The starting design is a 126-residue nanobody (VHH) that sets its CDR loops against a largely helical, positively charged face of an archaeal CoA-binding protein. Every structure and effect on binding described here comes from a computational prediction, and none is measured.

The target sequence is: MMSIEDILLNTKKIAVIGASKDRTKPSRSVMRYLMRHGYICYPVNPTADYIGGIKAYKSILDIPDEIDVADVFLPSEKVMDVIDDIVKKGVKVLWLQEGIINEKAAEIARAHGIEVVMDKCMMKEHVKLRKEGKIESRPVLQDIPDDF

The starting binder is: QVQLQESGGGLVQAGGSLRLSCAASGGDFSDLDMAWFRQAPGKAREFAAGIYEDGDHTDYEDSVKGRFTISRDNAKNTMYLQMNSLKPEDTAVYYCAARSLFGGIGGRNEGGYPYWGKGTQVTVSS

Co-folded model of the target and the binder:
Amino acid sequence: MMSIEDILLNTKKIAVIGASKDRTKPSRSVMRYLMRHGYICYPVNPTADYIGGIKAYKSILDIPDEIDVADVFLPSEKVMDVIDDIVKKGVKVLWLQEGIINEKAAEIARAHGIEVVMDKCMMKEHVKLRKEGKIESRPVLQDIPDDF
Amino acid sequence: QVQLQESGGGLVQAGGSLRLSCAASGGDFSDLDMAWFRQAPGKAREFAAGIYEDGDHTDYEDSVKGRFTISRDNAKNTMYLQMNSLKPEDTAVYYCAARSLFGGIGGRNEGGYPYWGKGTQVTVSS
């Protein structure tokens, strides 16, 4: 079982599942933070071509890169709608954001060798570990639109 | 919650320099993205410079790039704006703005910042 520190140190490409067109939503705050700190974020939203000027994908399977983390902002009961695609994509980590818990999805992910984090914010965990001196910010790797 | 206080404004001749300070209290300074906005007479308030919470990533509006330097000192809970080669068109009220990483959007839009100072007047005479 990987620690959160190990996950944050050893991952780079993040699919943001349930990325919102609304700049005020948590998925947007987390994406801004992660991109600023050296992660590459791929928004996934079945109803949008772009999120904040970044190309969005209808499904994680449509992303033409390998994905390290599936970072999920869907209601807990909707996680089951995407778990099969996440497993098929072959991510290293399933991360369910704050307030999102789905033990059935977690069981499926673990059975395929996927590490699971639930009910935690990637941004808050990264801030915490950076303040503790356990991780450092990495150089920006992705063009971040001005008003993202 | 977070309270911001600007200082260092004043009257200066064109070509001169000023250093603005913004002291922050009522929160964890190390969690703040911060920015300077300015409002010239009769104009909308506009972004001038921004700095991320890590102190390493900065952003400048084109008209100030190369002349203004934003910085921060987390031990003093203070952000700075060093303004060199001042021009009459730099005359404005300068506002310190902040957002917590856990709230607000940041960026170049004033709507991205929930916390604001009262402003400090900078007047550049020709």
């Amino acid at each position: 079982m990987m620690s959160i520190e190990d996950i944050l140190l050893n991952t780079k490409k993040i699919a943001v599942i349930g990325a919102s067109k609304d700049r005020t939503k948590p998925s947007r705050s987390v994406m801004r933070y992660l991109m600023r700190h050296g992660y590459i974020c791929y928004p996934v939203n079945p109803t949008a071509d772009y999120i904040g000027g970044i190309k969005a994908y209808k499904s994680i399977l449509d992303i033409p890169d390998e994905i390290d983390v599936a970072d999920v902002f869907l209601p807990s009961e909707k996680v089951m709608d995407v778990i099969d695609d996440i497993v098929k994509k072959g991510v290293k980590v399933l991360w369910l954001q704050e307030g999102i818990i789905n033990e059935k999805a977690a069981e499926i992910a673990r059975a395929h060798g996927i590490e699971v984090v639930m009910d935690k914010c990637m941004m808050k965990e990264h801030v915490k570990l950076r303040k503790e001196g356990k991780i450092e910010s990495r150089p920006v790797l992705q063009d971040i639109p001005d008003d993202f | 919650q977070v309270q911001l206080q600007e200082s260092g404004g004043g009257l200066v001749q064109a070509g001169g320099s000023l250093r603005l300070s913004c002291a922050a209290s009522g929160g964890d300074f190390s969690d703040l993205d911060m920015a300077w906005f300015r409002q010239a007479p009769g104009k909308a308030r506009e972004f001038a410079a921004g700095i991320y919470e890590d102190g390493d990533h900065t952003d400048y509006e084109d008209s100030v790039k190369g002349r203004f330097t934003i910085s921060r000192d987390n031990a003093k809970n203070t952000m700075y704006l060093q303004m060199n080669s001042l021009k009459p068109e730099d005359t404005a009220v300068y506002y310190c703005a902040a957002r917590s990483l856990f709230g607000g959007i940041g960026g170049r839009n004033e709507g991205g910042y929930p916390y604001w100072g009262k402003g400090t007047q900078v007047t550049v005479s020709s």

Numbering runs sequentially along each chain and follows no antibody scheme. In the binder's CDR1, D28 and D31 form salt bridges with target K131, and D33 with target R36. In CDR2, Y52 rests against target R36, while E53 hydrogen-bonds to target H37 and pairs with target R130. In CDR3, L101 lies against target Y33, F102 against target M123, K124 and V127, and I105 against target T24. Binder R99 sits near the like charge of target R36.

## Mutant 1

Does E53D/F102H/N109F hurt or help binding? It is predicted to hurt badly.

The mutant cannot be placed reliably on the target, so its contacts are unknown. In the binder, shortening E53 may weaken its link to target H37 and R130, and histidine is more polar than the F102 that covers target M123 and V127. Binder N109 only grazes target D147. No replacement can be blamed alone.

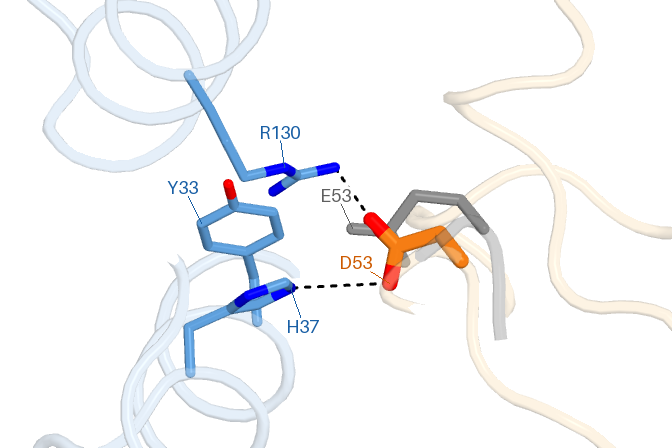
Binder E53D near target Y33, H37 and R130, with the old side chain gray, the new one orange and target residues blue. Dashes in these pictures mark polar contacts in a single prediction; the description keeps to bonds found in a majority of the models.

## Mutant 2

If only improvements are worth keeping, does D28Y/I105L qualify? It does not, as predicted binding drops far below that of the start.

Tyrosine removes the charge with which binder D28 pairs with target K131, and leucine reshapes the side chain lying on target T24. No dependable pose emerges to show which matters more.

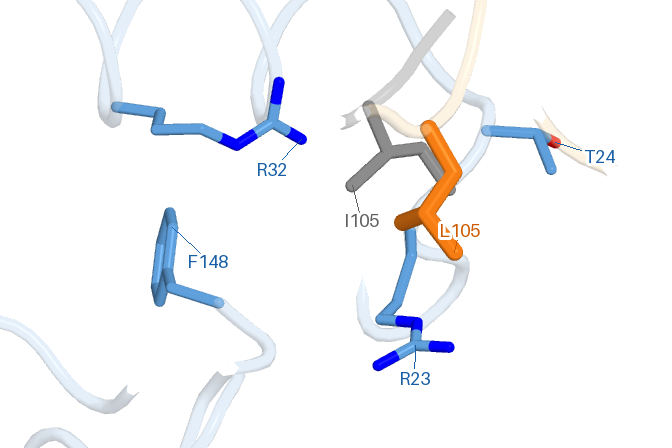
Binder I105L beside target R23, T24, R32 and F148.

## Mutant 3

Can D31Q/E53D/L101E be regarded as beneficial? No, it is computed to be highly detrimental relative to the start.

The binder loses an acid facing target K131, shortens another facing target R130, and puts a charge where leucine meets target Y33. Burying a carboxylate is generally costly, but with the mutant's placement uncertain, that explanation is an inference.

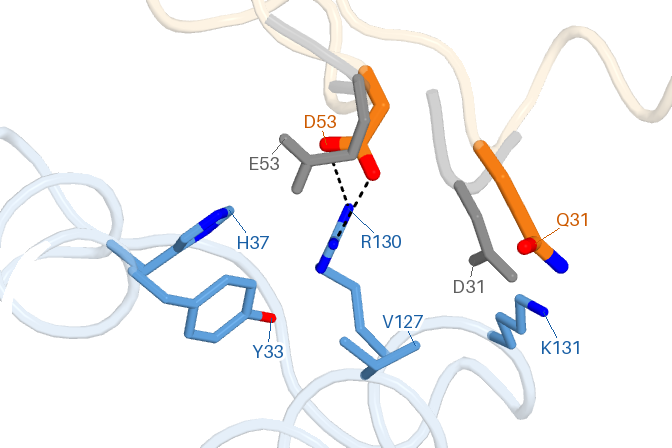
Binder E53D and D31Q with target Y33, H37, V127, R130 and K131.

## Mutant 4

What would you expect from applying D28N/D33Y to the starting design? Expect much weaker binding.

Both replacements neutralize binder acids, the partners of target K131 and R36 respectively. No clear binding mode is found, plausibly because the binder now complements this basic surface less well.

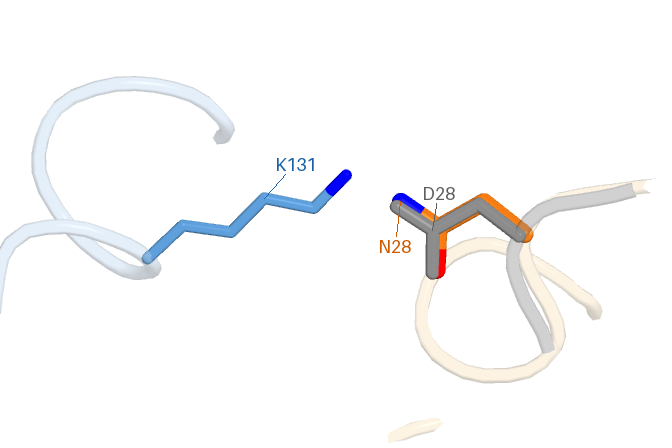
Binder D28N near target K131, with the mutant laid onto the earlier design's pose.

## Mutant 5

Is binding lower or higher after E53D/R99V/I105T? It is predicted to be lower, so the start remains the best design so far.

Removing binder R99 might ease repulsion from target R36, but the mutant also shortens the acid reaching target R130 and offers target T24 a smaller, more polar neighbor. Its pose is too uncertain to separate these effects.

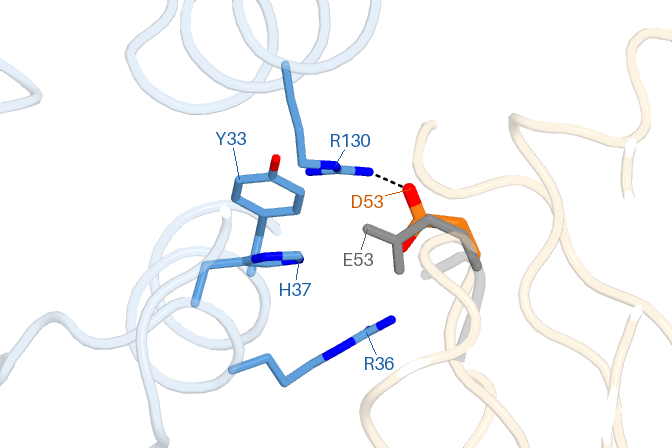
Binder E53D among target Y33, R36, H37 and R130.

## Mutant 6

Does Y52D/L101I/G103W help or hurt? It helps greatly in the prediction, and all three replacements are carried forward.

Binder D52 lies against target R36 as the tyrosine did, now with a complementary charge. Binder I101 keeps the contact with target Y33 and adds M123, while binder W103 only brushes target S29. Elsewhere, binder D54 gains a salt bridge to target R130, and binder F102 and G106 gain backbone hydrogen bonds to target S29 and R23 respectively. The loops seem to settle better, though the credit cannot be divided.

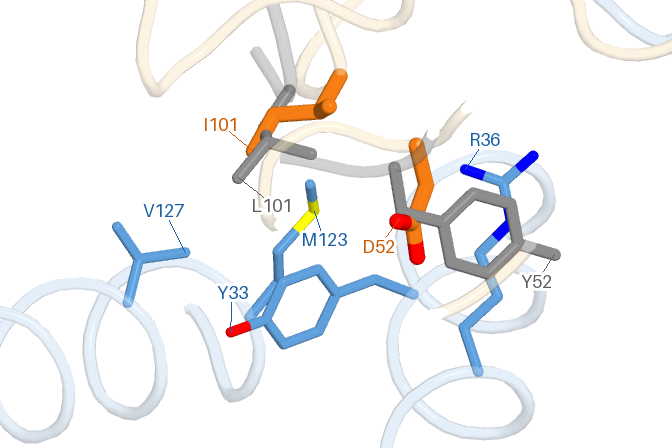
Binder L101I and Y52D with target Y33, R36, M123 and V127.

## Mutant 7

Would D56N/I105L earn a place on a budget reserved for improvements? It would: modelled binding rises over mutant 6, making this the best design so far.

Binder D56 hardly reaches target S137, whereas N56 rests against it and hydrogen-bonds to the backbone of target R36 and R138, perhaps because an amide can donate as well as accept. Binder L105 keeps the contact with target T24 and trades packing on target R23 for a backbone hydrogen bond. Binder D54 adds contacts with target R130 and S137, and binder R108 with target D146, although binder D52 eases off target R36 and binder F102 loses its bond to target S29.

I105L also appears in mutant 2, so a poor combination need not condemn each of its parts.

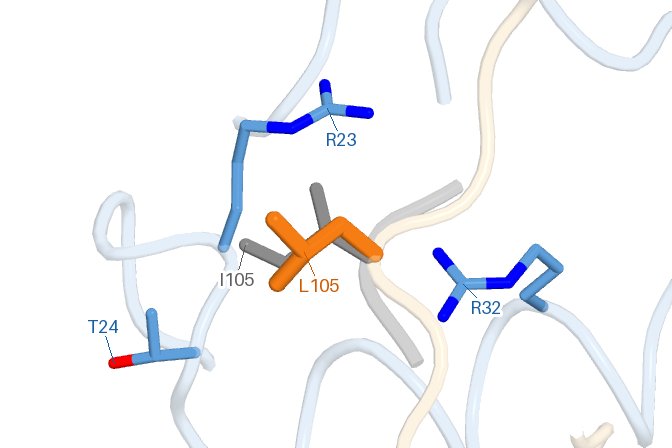
Binder I105L beside target R23, T24 and R32.

## Mutant 8

Is D28T/S30D/D59N beneficial for engaging the target? Yes, it is predicted to improve on mutant 7 and becomes the best design so far.

The salt bridge to target K131 moves from binder position 28 to 30, leaving T28 in marginal contact. Binder D59 sits near the like charge of target D146, while N59 makes no lasting contact, which may relieve repulsion. Binder L105 also gains packing against target R23.

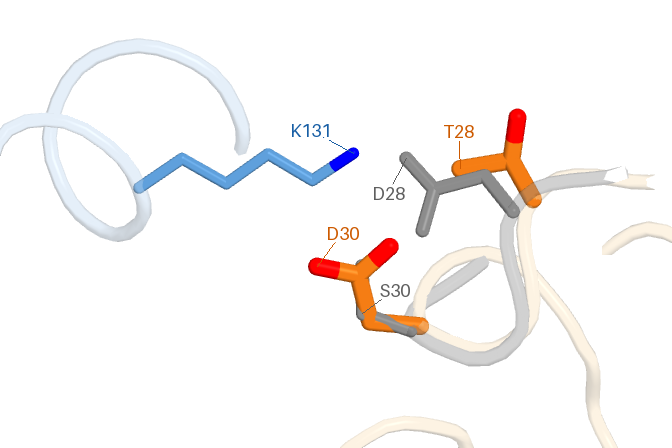
Binder S30D and D28T around target K131.

## Mutant 9

What should happen if mutant 8 receives D52E/F102D/R108S? Expect far weaker binding.

Binder D52 has little contact to lose. However, aspartate replaces the ring lying on target M123, K124 and V127, and serine cannot keep the salt bridge to target D146. Either loss could explain why no reliable pose is found.

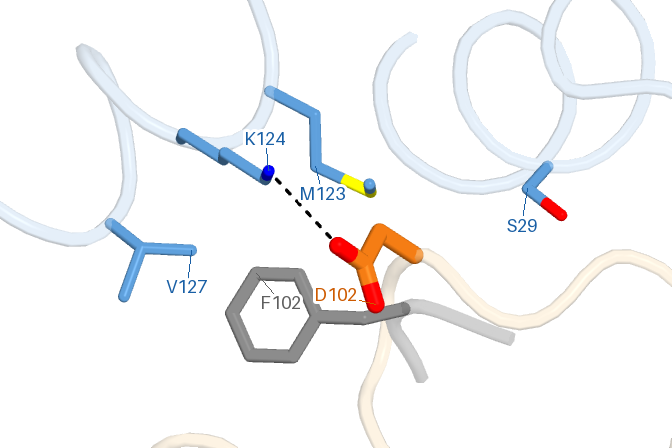
Binder F102D with target S29, M123, K124 and V127.

## Mutant 10

Does binding end up higher or lower with D52Y/H57F? It is computed to be much lower than for mutant 8.

Binder Y52 regains contact with target R36, but binder F57 gives up the histidine's hold on target R36 and V140. Binder D54 loses its packing and salt bridge with target R130, and binder N56 swaps packing on target S137 for a hydrogen bond. The larger rings may unsettle CDR2.

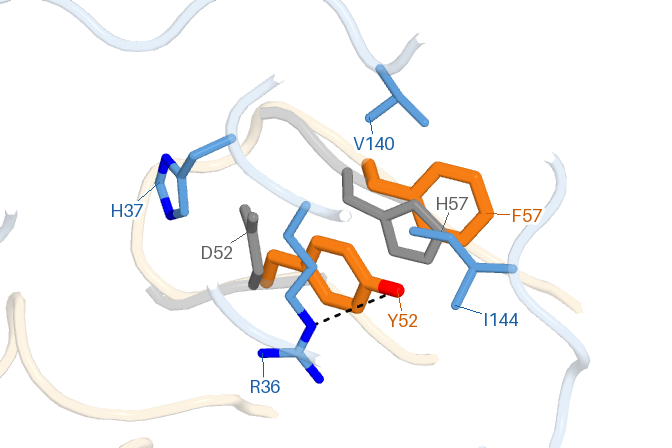
Binder H57F and D52Y near target R36, H37, V140 and I144.

## Mutant 11

Will D30S/L105S hurt or help the best design so far? The prediction is that it hurts.

Binder S30 holds target K131 by a hydrogen bond in place of a salt bridge. Binder S105 keeps a backbone bond to target R23 but loses the bond to target R32 and the packing on R23 and T24. Binder I101 also leaves target M123, and binder R99 nears the like charge of target R32. Serine seems a poor substitute for the lost charge and bulk.

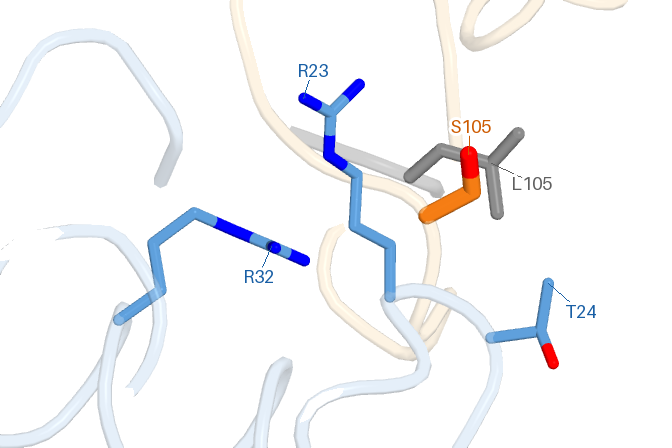
Binder L105S beside target R23, T24 and R32.

## Mutant 12

Does H57Q/L105S/R108K qualify as an improvement on mutant 8? It does not; predicted binding falls sharply.

Each new binder residue does part of the old job. Q57 touches target V140 but not R36, S105 touches target R23 but not T24, and K108 keeps the salt bridge to target D146 without the packing. Binder D54 also loses its hydrogen bonds to target H37 and S137 and its packing on R130. These losses probably add up.

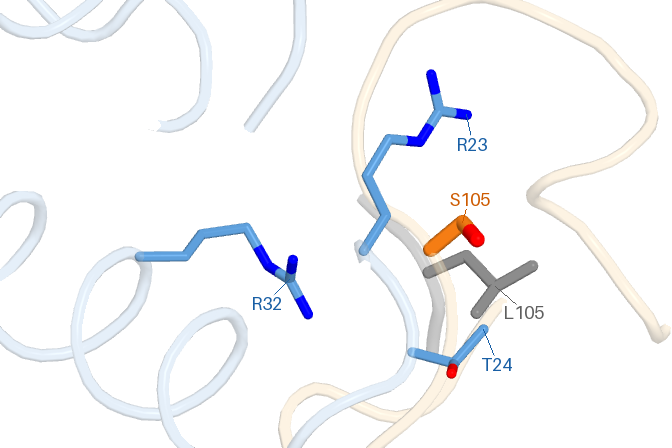
Binder L105S with target R23, T24 and R32.

## Mutant 13

Can E53D/G104D/G107R be counted as a benefit? No, it is modelled as strongly detrimental against mutant 8.

Binder G104 and G107 make backbone hydrogen bonds to target R32 and F148 respectively, and side chains may crowd or distort this stretch. The acid facing target R130 is also shortened again. With no trustworthy pose, these remain possibilities.

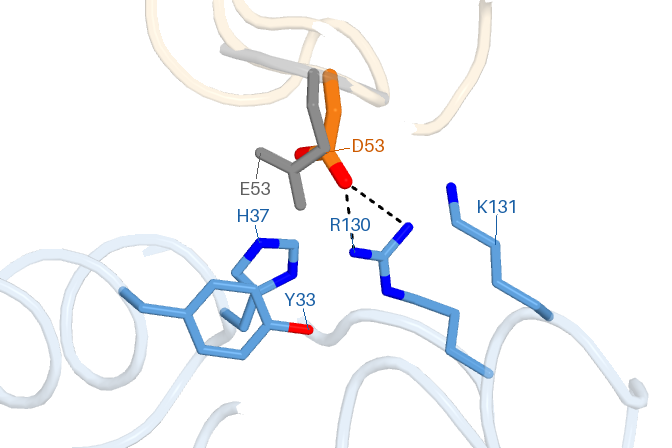
Binder E53D near target Y33, H37, R130 and K131.

## Mutant 14

What would you anticipate from D30S/D52Y/I101P? Expect binding to be much weaker than in the best design so far.

The binder gives up a charge facing target K131, regains bulk near target R36, and puts proline where isoleucine meets target Y33 and M123. Proline could bend CDR3 unfavorably, though the mutant's placement is unresolved.

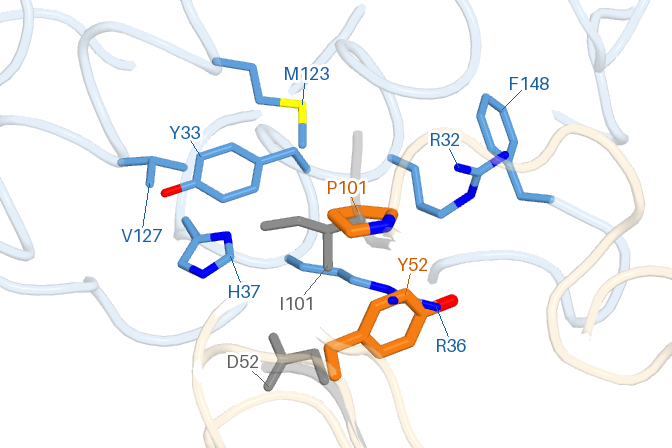
Binder D52Y and I101P, laid onto the earlier design's pose, with target residues including Y33, R36, H37 and M123.

## Mutant 15

Is binding lower or higher once mutant 8 carries F102Y/G104F/G107S? It is predicted to be far lower.

Binder Y102 retains only target M123, losing S29, K124 and V127. Binder F104 leans on target R32 in place of a backbone bond, and binder S107 loses the bond to target F148 and merely skims R23. Binder I101 also leaves target Y33, suggesting that the added bulk displaces the loop.

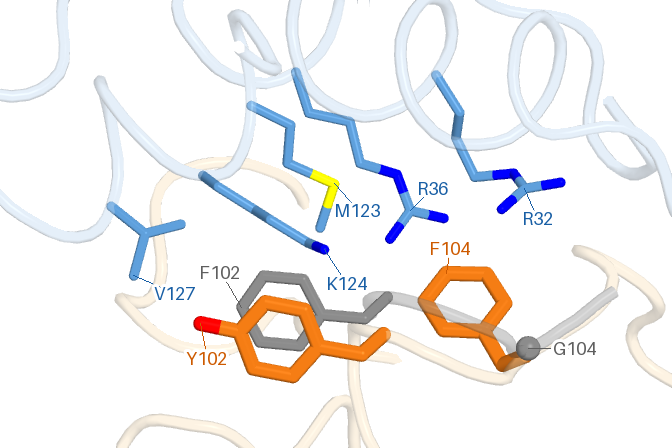
Binder F102Y and G104F with target R32, R36, M123, K124 and V127.

## Mutant 16

Does D30W/G106E/R108N help or hurt mutant 8? It is computed to hurt severely.

The replacements remove charged partners of target K131 and D146 and alter the glycine whose backbone bonds to target R23. Lost charge pairing is a plausible cause, but there is no convincing pose to confirm it.

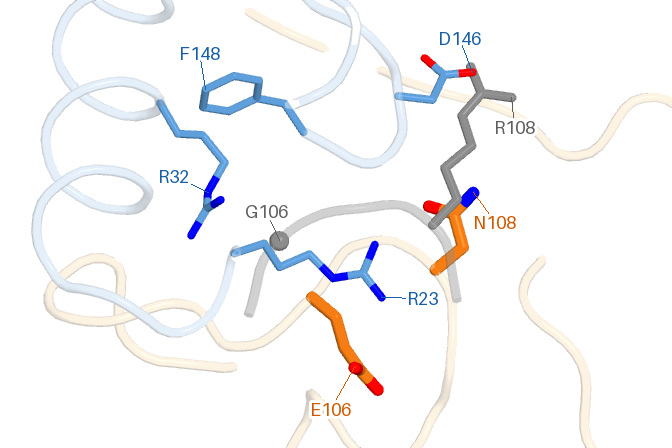
Binder G106E and R108N near target R23, R32, D146 and F148.

## What the target favors

The best design overall is mutant 8, predicted to bind far better than the start. It carries D28T/S30D/Y52D/D56N/D59N/L101I/G103W/I105L.

Its sequence is: QVQLQESGGGLVQAGGSLRLSCAASGGTFDDLDMAWFRQAPGKAREFAAGIDEDGNHTNYEDSVKGRFTISRDNAKNTMYLQMNSLKPEDTAVYYCAARSIFWGLGGRNEGGYPYWGKGTQVTVSS

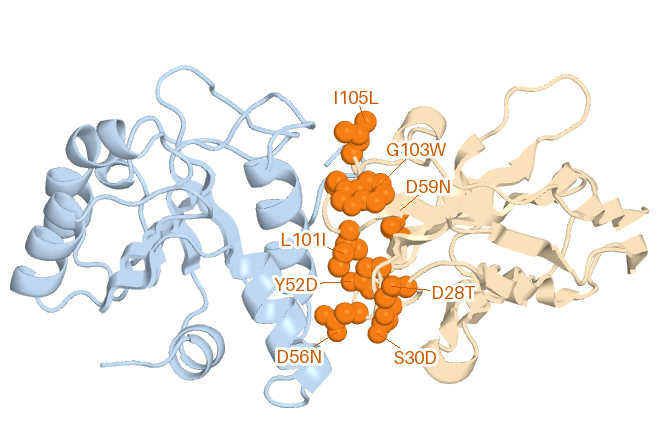
The whole final complex, with the target pale blue, the binder pale orange and side chains that differ from the start as orange spheres.

The predictions favor binder acids facing the target's basic residues: D30 and D31 for target K131, D33 for target R36, and E53 and D54 for target R130. Near the acidic target D146, they favor arginine at binder position 108 and a neutral residue at 59. In CDR2, an amide at 56 suits the target's backbone, and histidine at 57 fits against target R36 and V140.

In CDR3, they favor hydrophobic side chains, with I101 on target Y33 and M123, F102 on target M123, K124 and V127, and L105 on target R23 and T24. Glycines at binder positions 104, 106 and 107 supply backbone hydrogen bonds.

Because replacements always come in groups, advice on any single position is an inference. With that caution, the predictions argue against shortening binder E53, removing CDR1 acids without supplying another, putting charged or small polar residues at the hydrophobic contacts, and adding side chains to the glycines that bond to the target.